Client: The target is an ArsR/SmtB family transcription factor from Sphingomonadales, with this sequence: MMETKWLIEAASAIAQSTRMRVVESLAAEGPAGLPAGELAALVGTPPNTMSTHLAILARAGMVASDREGKVVRYRLLPDILRAMAEQLTSIADAAVVVTSDLSKAVPAV

The starting binder is a nanobody: EVQLVESGGGVVQPGGSLRLSCVASRINIRYLIMAWYRQTPGNQRDWLATIWILGMTDYADSVKGRFTVSRDNAKNTVYLQMNSLRPEDTALYYCRDGRQKYWGQGTLVTVSS

In silico complex, binder last:
């Protein structure tokens, strides 16, 4: 079910400013998605560079493409983002619990 | 219906400052990419600045270092702080969201001696 490899791949895919802007652009557009050319224009990156970024995101399971005639549209797959958020929250929660358990007084001298 | 209402424009001398506001209604800007544009008569709207969902910002070269875009999600409002204003900044200023292609009436900024 939950292997940490997918989490590392997902985190790596969005650990880059251009790819985060792509994710935000697709989130703001919604289920219809956007063609790569429109993404390149919105984000301000060359089309060949955008193709590389979209491939990285697709390999990580963050985006899907659909063919619409000659145009390939990309859309965000939000489930992996939700899964990442759940795992990161679990780590954060563990840190708080451990900190609370260390509140017991230790005798001075 | 979704509305974006710009305000804060006015007449200012060169070197002056203004802060523009864009108040959104019937849509939560927390989930939106927001942008500012300006337009002079007879010309296309020029992109000025973008504020991304997580707070990254991008600026057109013509305004970088002078203009700052910010958001207050609690007030459902986007701001454009304009410093060191020049006569060429005279224009009608618009805000826009990433999903809706709606343009409001804008707010007029006049920079004149």
């Amino acid at each position: 079910m939950m292997e940490t490899k997918w989490l590392i791949e997902a985190a790596s895919a969005i650990a880059q400013s251009t790819r985060m802007r792509v994710v935000e652009s697709l989130a703001a557009e919604g289920p219809a998605g956007l063609p790569a050319g429109e993404l390149a224009a919105l984000v301000g990156t060359p089309p060949n560079t955008m193709s590389t970024h979209l491939a990285i995101l697709a390999r990580a399971g963050m985006v899907a493409s659909d063919r619409e005639g000659k145009v390939v549209r990309y859309r965000l797959l939000p489930d992996i983002l939700r899964a990442m958020a759940e795992q990161l929250t679990s780590i954060a929660d563990a840190a708080v619990v451990v900190t609370s358990d260390l509140s017991k007084a230790v005798p001075a001298v | 219906e979704v509305q974006l209402v710009e305000s804060g424009g006015g007449v200012v001398q060169p070197g002056g400052s203004l802060r523009l506001s864009c108040v959104a209604s019937r849509i939560n800007i927390r989930y939106l990419i927001m942008a500012w544009y300006r337009q002079t008569p007879g010309n296309q709207r020029d992109w000025l600045a973008t504020i991304w969902i997580l707070g990254m910002t991008d600026y057109a070269d013509s305004v970088k270092g002078r203009f700052t875009v910010s958001r207050d999600n609690a007030k459902n409002t986007v701001y454009l702080q304009m410093n060191s204003l020049r006569p060429e900044d005279t224009a009608l200023y618009y805000c826009r969201d990433g999903r809706q292609k709606y343009w409001g009436q804008g707010t007029l900024v006049t920079v004149s001696s």

Where does it sit?

Consultant: On a helical surface of the target that includes Met20, Arg21, Glu24, Ser25, Ala28, Glu29 and Val43. The nanobody's CDR2 gathers around target Arg21 and Glu24, with help from Ile33 in CDR1, while Arg99 in CDR3 reaches target Ala28 and Glu29. Numbering is sequential along each chain, not an antibody scheme. All structures and binding outcomes here are computed, not measured.

Client: Taking the best design so far as the parent at each step, does L54R+D58E bring about stronger binding?

Consultant: No, predicted binding weakens sharply. In the parent's CDR2, Leu54 rests against target Glu24 and hydrogen-bonds to it through the backbone, while Asp58 forms a salt bridge with target Arg21. Glutamate keeps that charge but adds length. The variant has no reliable placement, so its contacts are unknown.

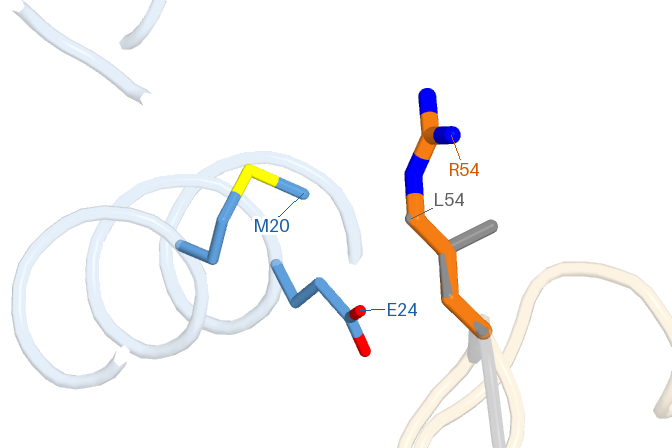
L54R overlaid on the parent's pose, with the old side chain gray, the new one orange, and target Met20 and Glu24 blue. These views use one predicted model apiece and draw its polar contacts as dashes; only those that persist from model to model count as bonds in the text.

Client: Does I33N+L54E strengthen binding to the target?

Consultant: No, modelled binding gets much weaker, with no dependable pose. Binder Ile33 normally lies against target Glu24, Ser25 and Ala28. Asparagine offers less nonpolar surface, and a glutamate at 54 may repel target Glu24.

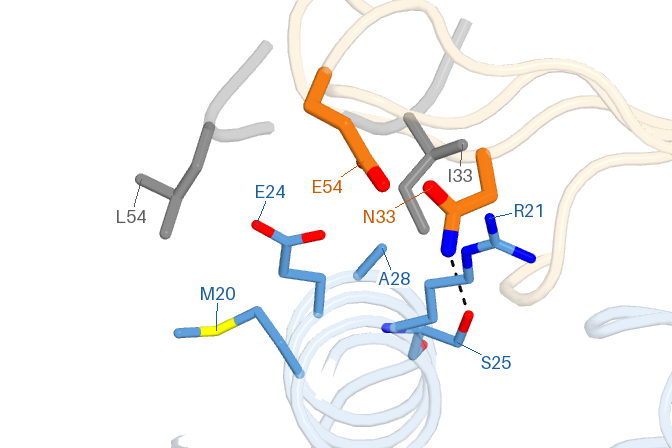
I33N+L54E with target Met20, Arg21, Glu24, Ser25 and Ala28.

Client: Should I expect W52E+L54R to boost binding?

Consultant: No, expect a steep decline. Trp52 in CDR2 covers target Arg21, Glu24 and Val43, and glutamate probably cannot replace that broad ring. No convincing complex emerges, though either substitution could be responsible.

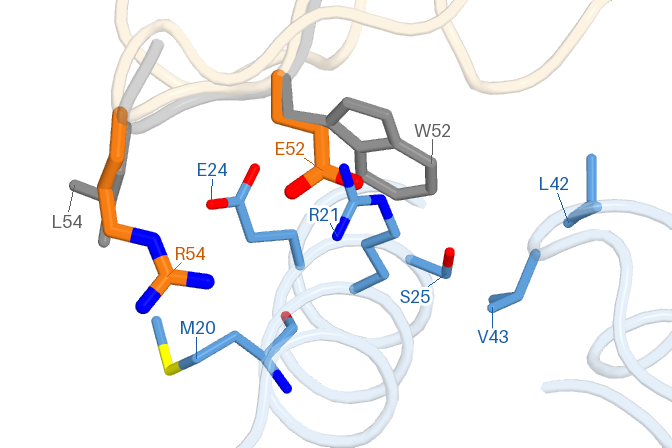
W52E+L54R overlaid on the parent's pose, near target Arg21, Glu24 and Val43.

Client: Does N28T+R99V bind more strongly than the parent?

Consultant: Yes, stronger binding is predicted, and this becomes the parent. Binder Val99 gives up arginine's hydrogen bond to the backbone of target Ala28 but still nestles against Ala28 and Glu29. A compact nonpolar group may suit that patch. Binder position 28, in CDR1, has no steady contact before or after, though its contribution cannot be separated.

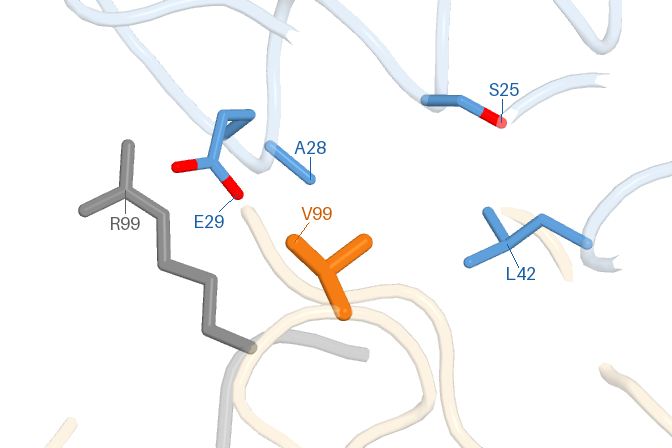
R99V with the old binder overlaid on the new pose, near target Ser25, Ala28, Glu29 and Leu42.

Client: Does I33Y+L54N strengthen binding?

Consultant: No, computed binding gets far weaker, and the placement becomes uncertain. Tyrosine may be too bulky where binder Ile33 meets target Ser25 and Ala28, while asparagine makes the side chain beside target Glu24 smaller and polar.

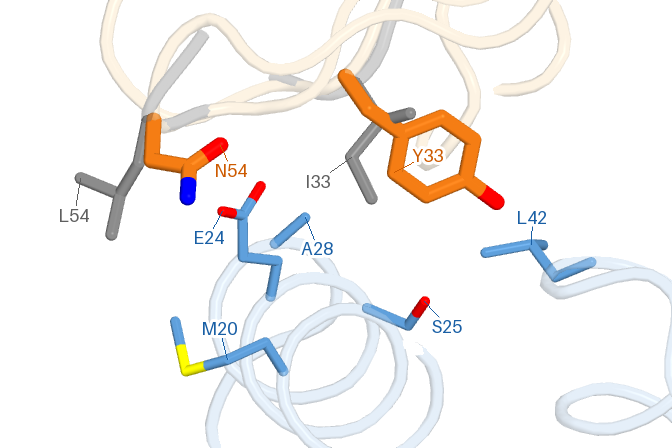
I33Y+L54N overlaid on the parent's pose, near target Glu24, Ser25 and Ala28.

Client: Should I expect a boost from L54G+G98F?

Consultant: No, expect a large drop, with no settled pose. Glycine removes the side chain lying against target Glu24 and may loosen CDR2. In CDR3, Gly98 only grazes target Leu42, and a phenyl ring there might not fit.

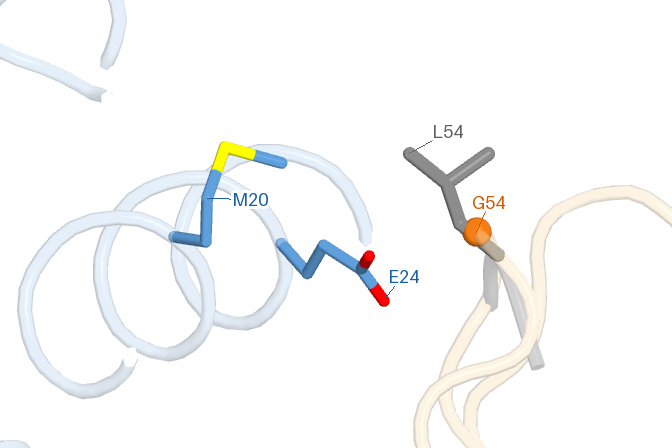
L54G with target Met20 and Glu24.

Client: Does L54F+D58E bring about stronger binding?

Consultant: No, predicted binding weakens greatly. Phenylalanine stays hydrophobic and glutamate stays acidic, yet the binder cannot be placed with confidence. The parent's contacts with target Glu24 and Arg21 may depend on shape and reach as well as chemical class.

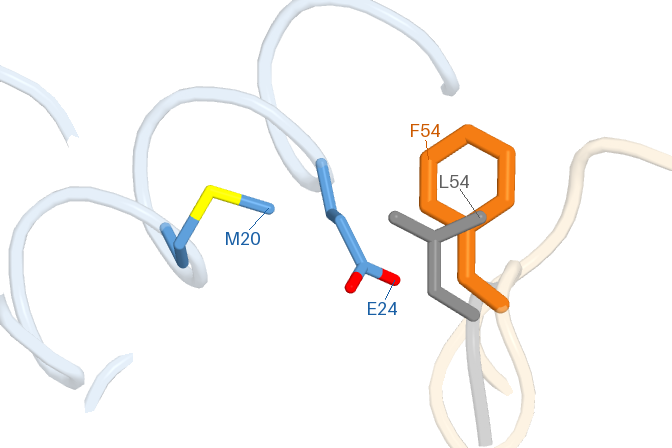
L54F with target Met20 and Glu24.

Client: Does I33V+L54Y strengthen the interaction?

Consultant: No, it gets much weaker in the model, with no trustworthy pose. Valine trims a carbon from the side chain against target Glu24, Ser25 and Ala28, while tyrosine adds a large ring at 54. Either could spoil the fit.

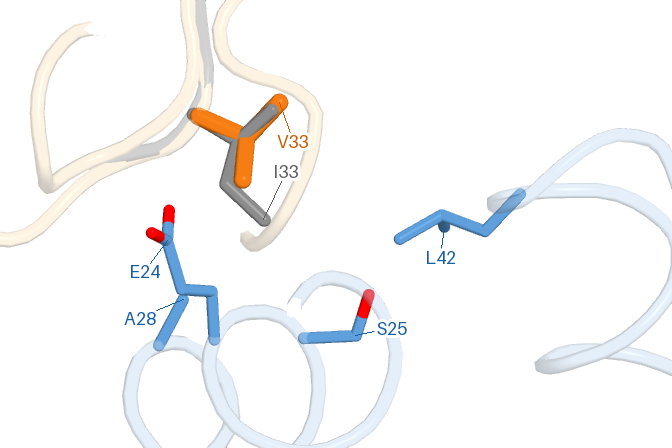
I33V overlaid on the parent's pose, near target Glu24, Ser25, Ala28 and Leu42.

Client: Should I expect I53V+D58S to boost binding?

Consultant: No, expect a severe decline, and no clear binding arrangement. Ile53 in CDR2 touches target Glu24 and makes a backbone hydrogen bond to it. Valine could in principle keep that bond, but neutral serine cannot keep the salt bridge to target Arg21, which is one plausible cause.

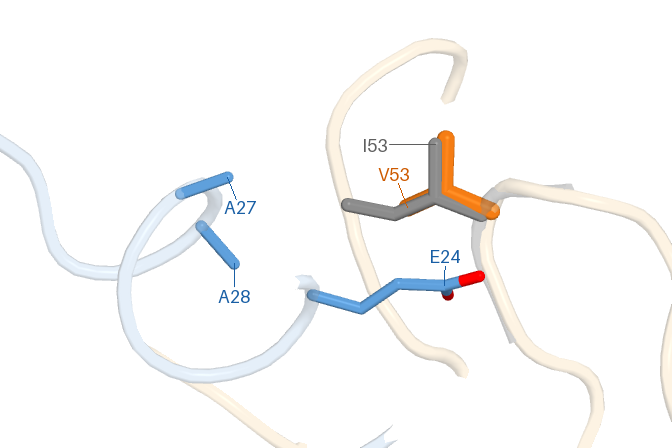
I53V overlaid on the parent's pose, near target Glu24, Ala27 and Ala28.

Client: Does W52Q+L54K give stronger binding than the parent's?

Consultant: No, computed binding weakens drastically. Lysine might seem a partner for target Glu24, but no credible pose supports that pairing. Glutamine also removes the aromatic cover over target Arg21 and Glu24, so the two effects are entangled.

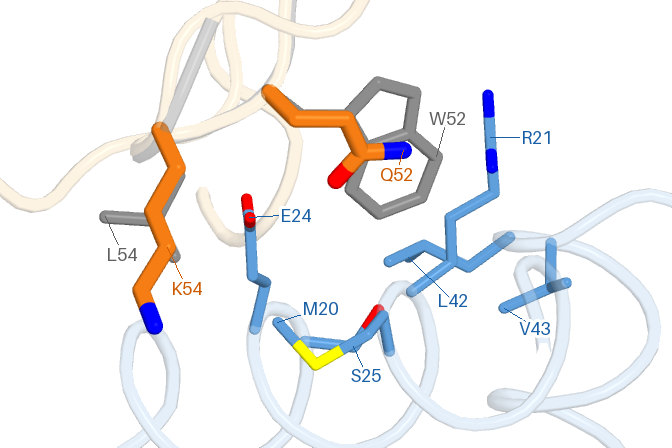
W52Q+L54K overlaid on the parent's pose, near target Arg21, Glu24 and Val43.

Client: Does L32A+Q100K strengthen binding?

Consultant: Yes, it strengthens predicted binding, and both substitutions carry forward. In CDR3, Gln100 only brushes target Ala28 and Glu29, whereas Lys100 lies along Glu29 and hydrogen-bonds to its backbone. A positive charge plausibly suits this acidic spot. Neither leucine nor alanine at CDR1 position 32 holds a steady contact, although an indirect effect is possible.

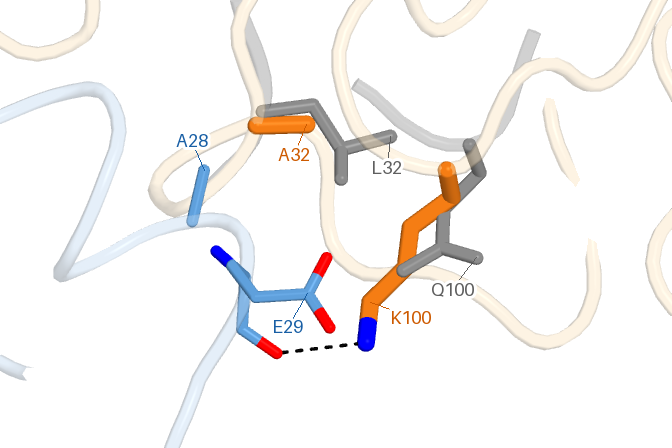
L32A+Q100K with target Ala28 and Glu29.

Client: Should I expect V99R+K100G to help?

Consultant: No, expect much weaker binding. Binder Arg99 regains its hydrogen bond to the backbone of target Ala28 but loses valine's packing, which in this parent spans target Ala28, Glu29 and Leu42. Gly100 lacks lysine's hold on Glu29. Binder Ile33 also leaves target Ser25, and a salt bridge from binder Lys101 to target Glu38 disappears. The restored bond apparently cannot offset these losses.

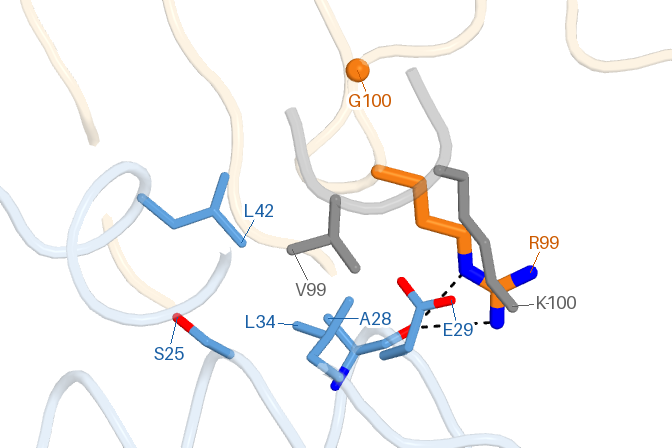
V99R+K100G with target Ser25, Ala28, Glu29 and Leu42.

Client: Does I53K+L54I bring about stronger binding?

Consultant: No, modelled binding weakens sharply, leaving the pose unresolved. Both parent residues hold target Glu24 through their backbones. A charge at 53, or branching nearer the backbone at 54, could disturb that loop's shape.

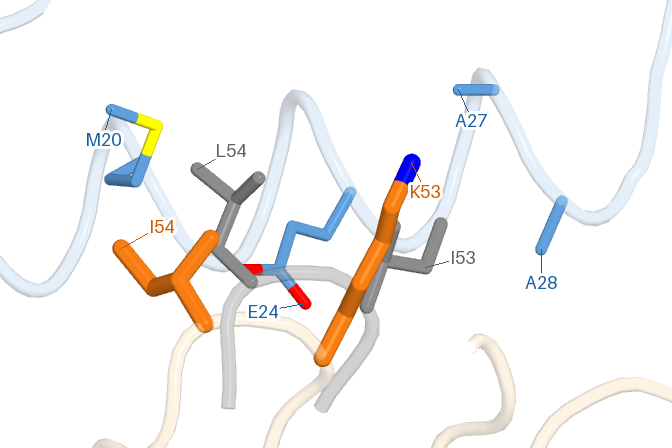
I53K+L54I with target Met20, Glu24, Ala27 and Ala28.

Client: Does G98L+V99I strengthen binding?

Consultant: Yes, it is predicted to, and this becomes the parent. Binder Leu98 settles against target Leu42, which glycine hardly reaches. Ile99 keeps valine's contacts with target Ala28, Glu29 and Leu42 and adds Ser25. Fuller nonpolar packing probably explains the gain, even though binder Trp52 loses touch with target Val43.

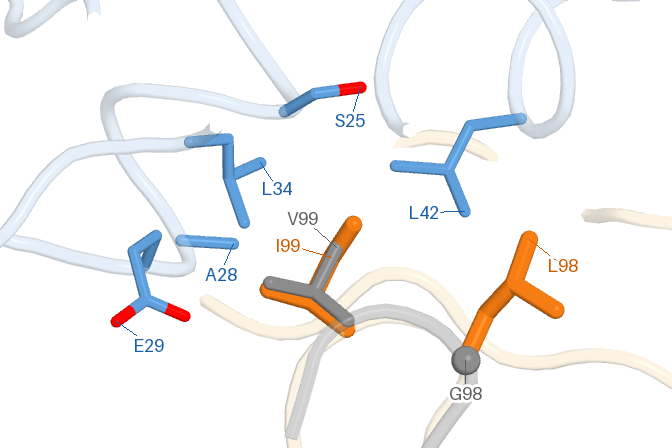
G98L+V99I with target Ser25, Ala28, Glu29 and Leu42.

Client: Should I expect I99W+K100N to boost binding?

Consultant: No, expect a major decline, without a reliable pose. Tryptophan may be too large for isoleucine's place between target Ser25, Ala28 and Leu42. Asparagine is neutral and perhaps too short to reach the backbone of target Glu29 as lysine does.

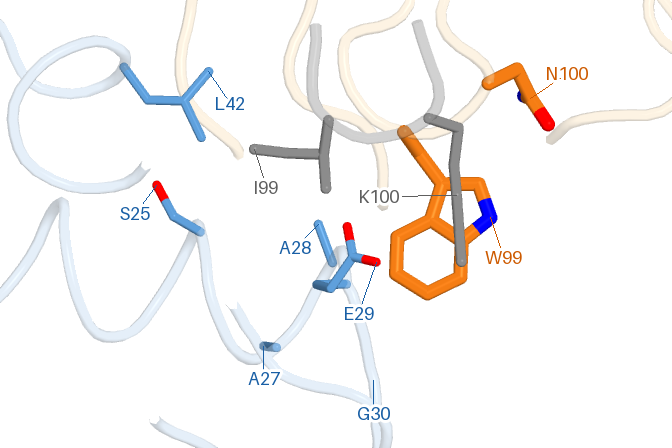
I99W+K100N with target Ser25, Ala28, Glu29 and Leu42.

Client: Does I99F+K100I bind more strongly than the parent?

Consultant: No, predicted binding weakens. Binder Phe99 keeps isoleucine's contacts and also reaches target Leu34, but Ile100 loses the hydrogen bond to target Glu29. Binder Leu98 parts from target Leu42, and binder Lys101 from target Glu38. The ring's extra reach seems not to repay the losses along CDR3.

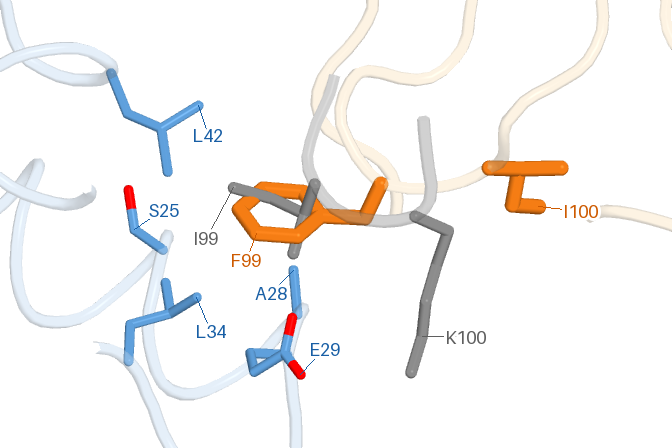
I99F+K100I with target Ser25, Ala28, Glu29, Leu34 and Leu42.

Client: Does I33F+L54Y strengthen binding?

Consultant: No, computed binding gets far weaker, and no clear complex emerges. Both substitutions put rings in place of aliphatic side chains that touch target Glu24, so crowding is a possible cause.

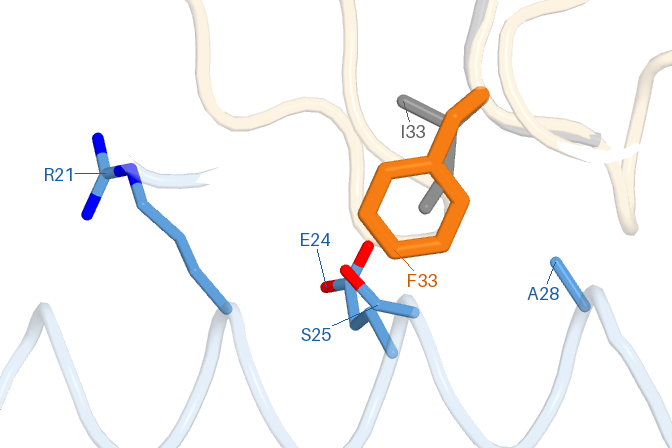
I33F overlaid on the parent's pose, near target Arg21, Glu24, Ser25 and Ala28.

Client: Should I expect a boost from D58T+K100T?

Consultant: No, expect a large decline. Binder Thr58 only skims target Arg21, without the salt bridge, and Thr100 loses the bond to target Glu29. Binder Trp52 regains target Val43, but binder Ile99 slips off target Leu42. The lost polar contacts probably matter, though their shares are unknown.

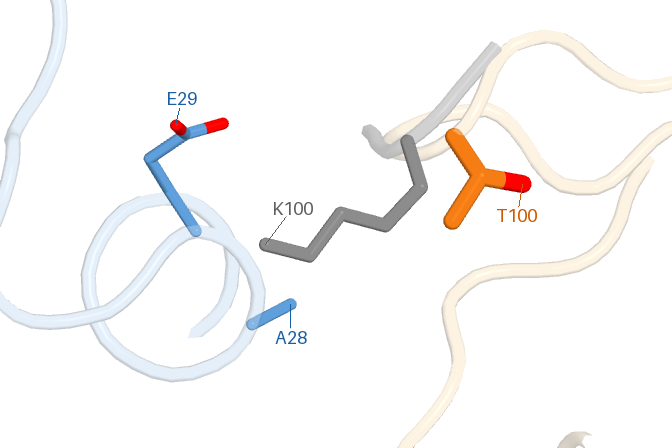
K100T with target Ala28 and Glu29.

Client: Which design is best overall?

Consultant: The one carrying N28T+L32A+G98L+R99I+Q100K. Its predicted binding is far better than the starting design's, though the modelled interface is only moderately confident. Its sequence is: EVQLVESGGGVVQPGGSLRLSCVASRITIRYAIMAWYRQTPGNQRDWLATIWILGMTDYADSVKGRFTVSRDNAKNTVYLQMNSLRPEDTALYYCRDLIKKYWGQGTLVTVSS

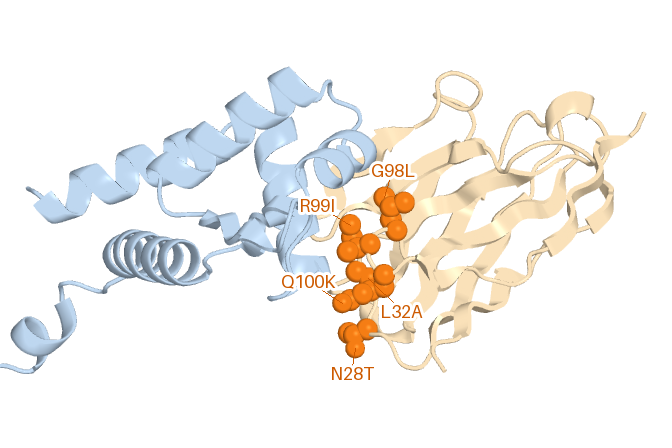
The whole final complex, with the target pale blue, the binder pale orange and side chains that differ from the start as orange spheres.

Client: What does this target want from a binder?

Consultant: The predictions favor an unchanged CDR2: aromatic Trp52 over target Arg21 and Glu24, the backbones of Ile53 and Leu54 bonded to Glu24, and Met56 and acidic Asp58 against Arg21. They also favor keeping aliphatic Ile33 in CDR1. Every step replacing binder Leu54 fares badly, but each includes another substitution, so its role is never isolated.

In CDR3, they favor medium aliphatic side chains, with Leu98 against target Leu42 and Ile99 across target Ser25, Ala28, Glu29 and Leu42. Long, positive side chains follow, Lys100 reaching the backbone of target Glu29 and Lys101 pairing with target Glu38. With the same caution about paired substitutions, they argue against rings at binder positions 33 and 54, polar replacements for Trp52, arginine or aromatics at 99, and giving up Asp58 or Lys100.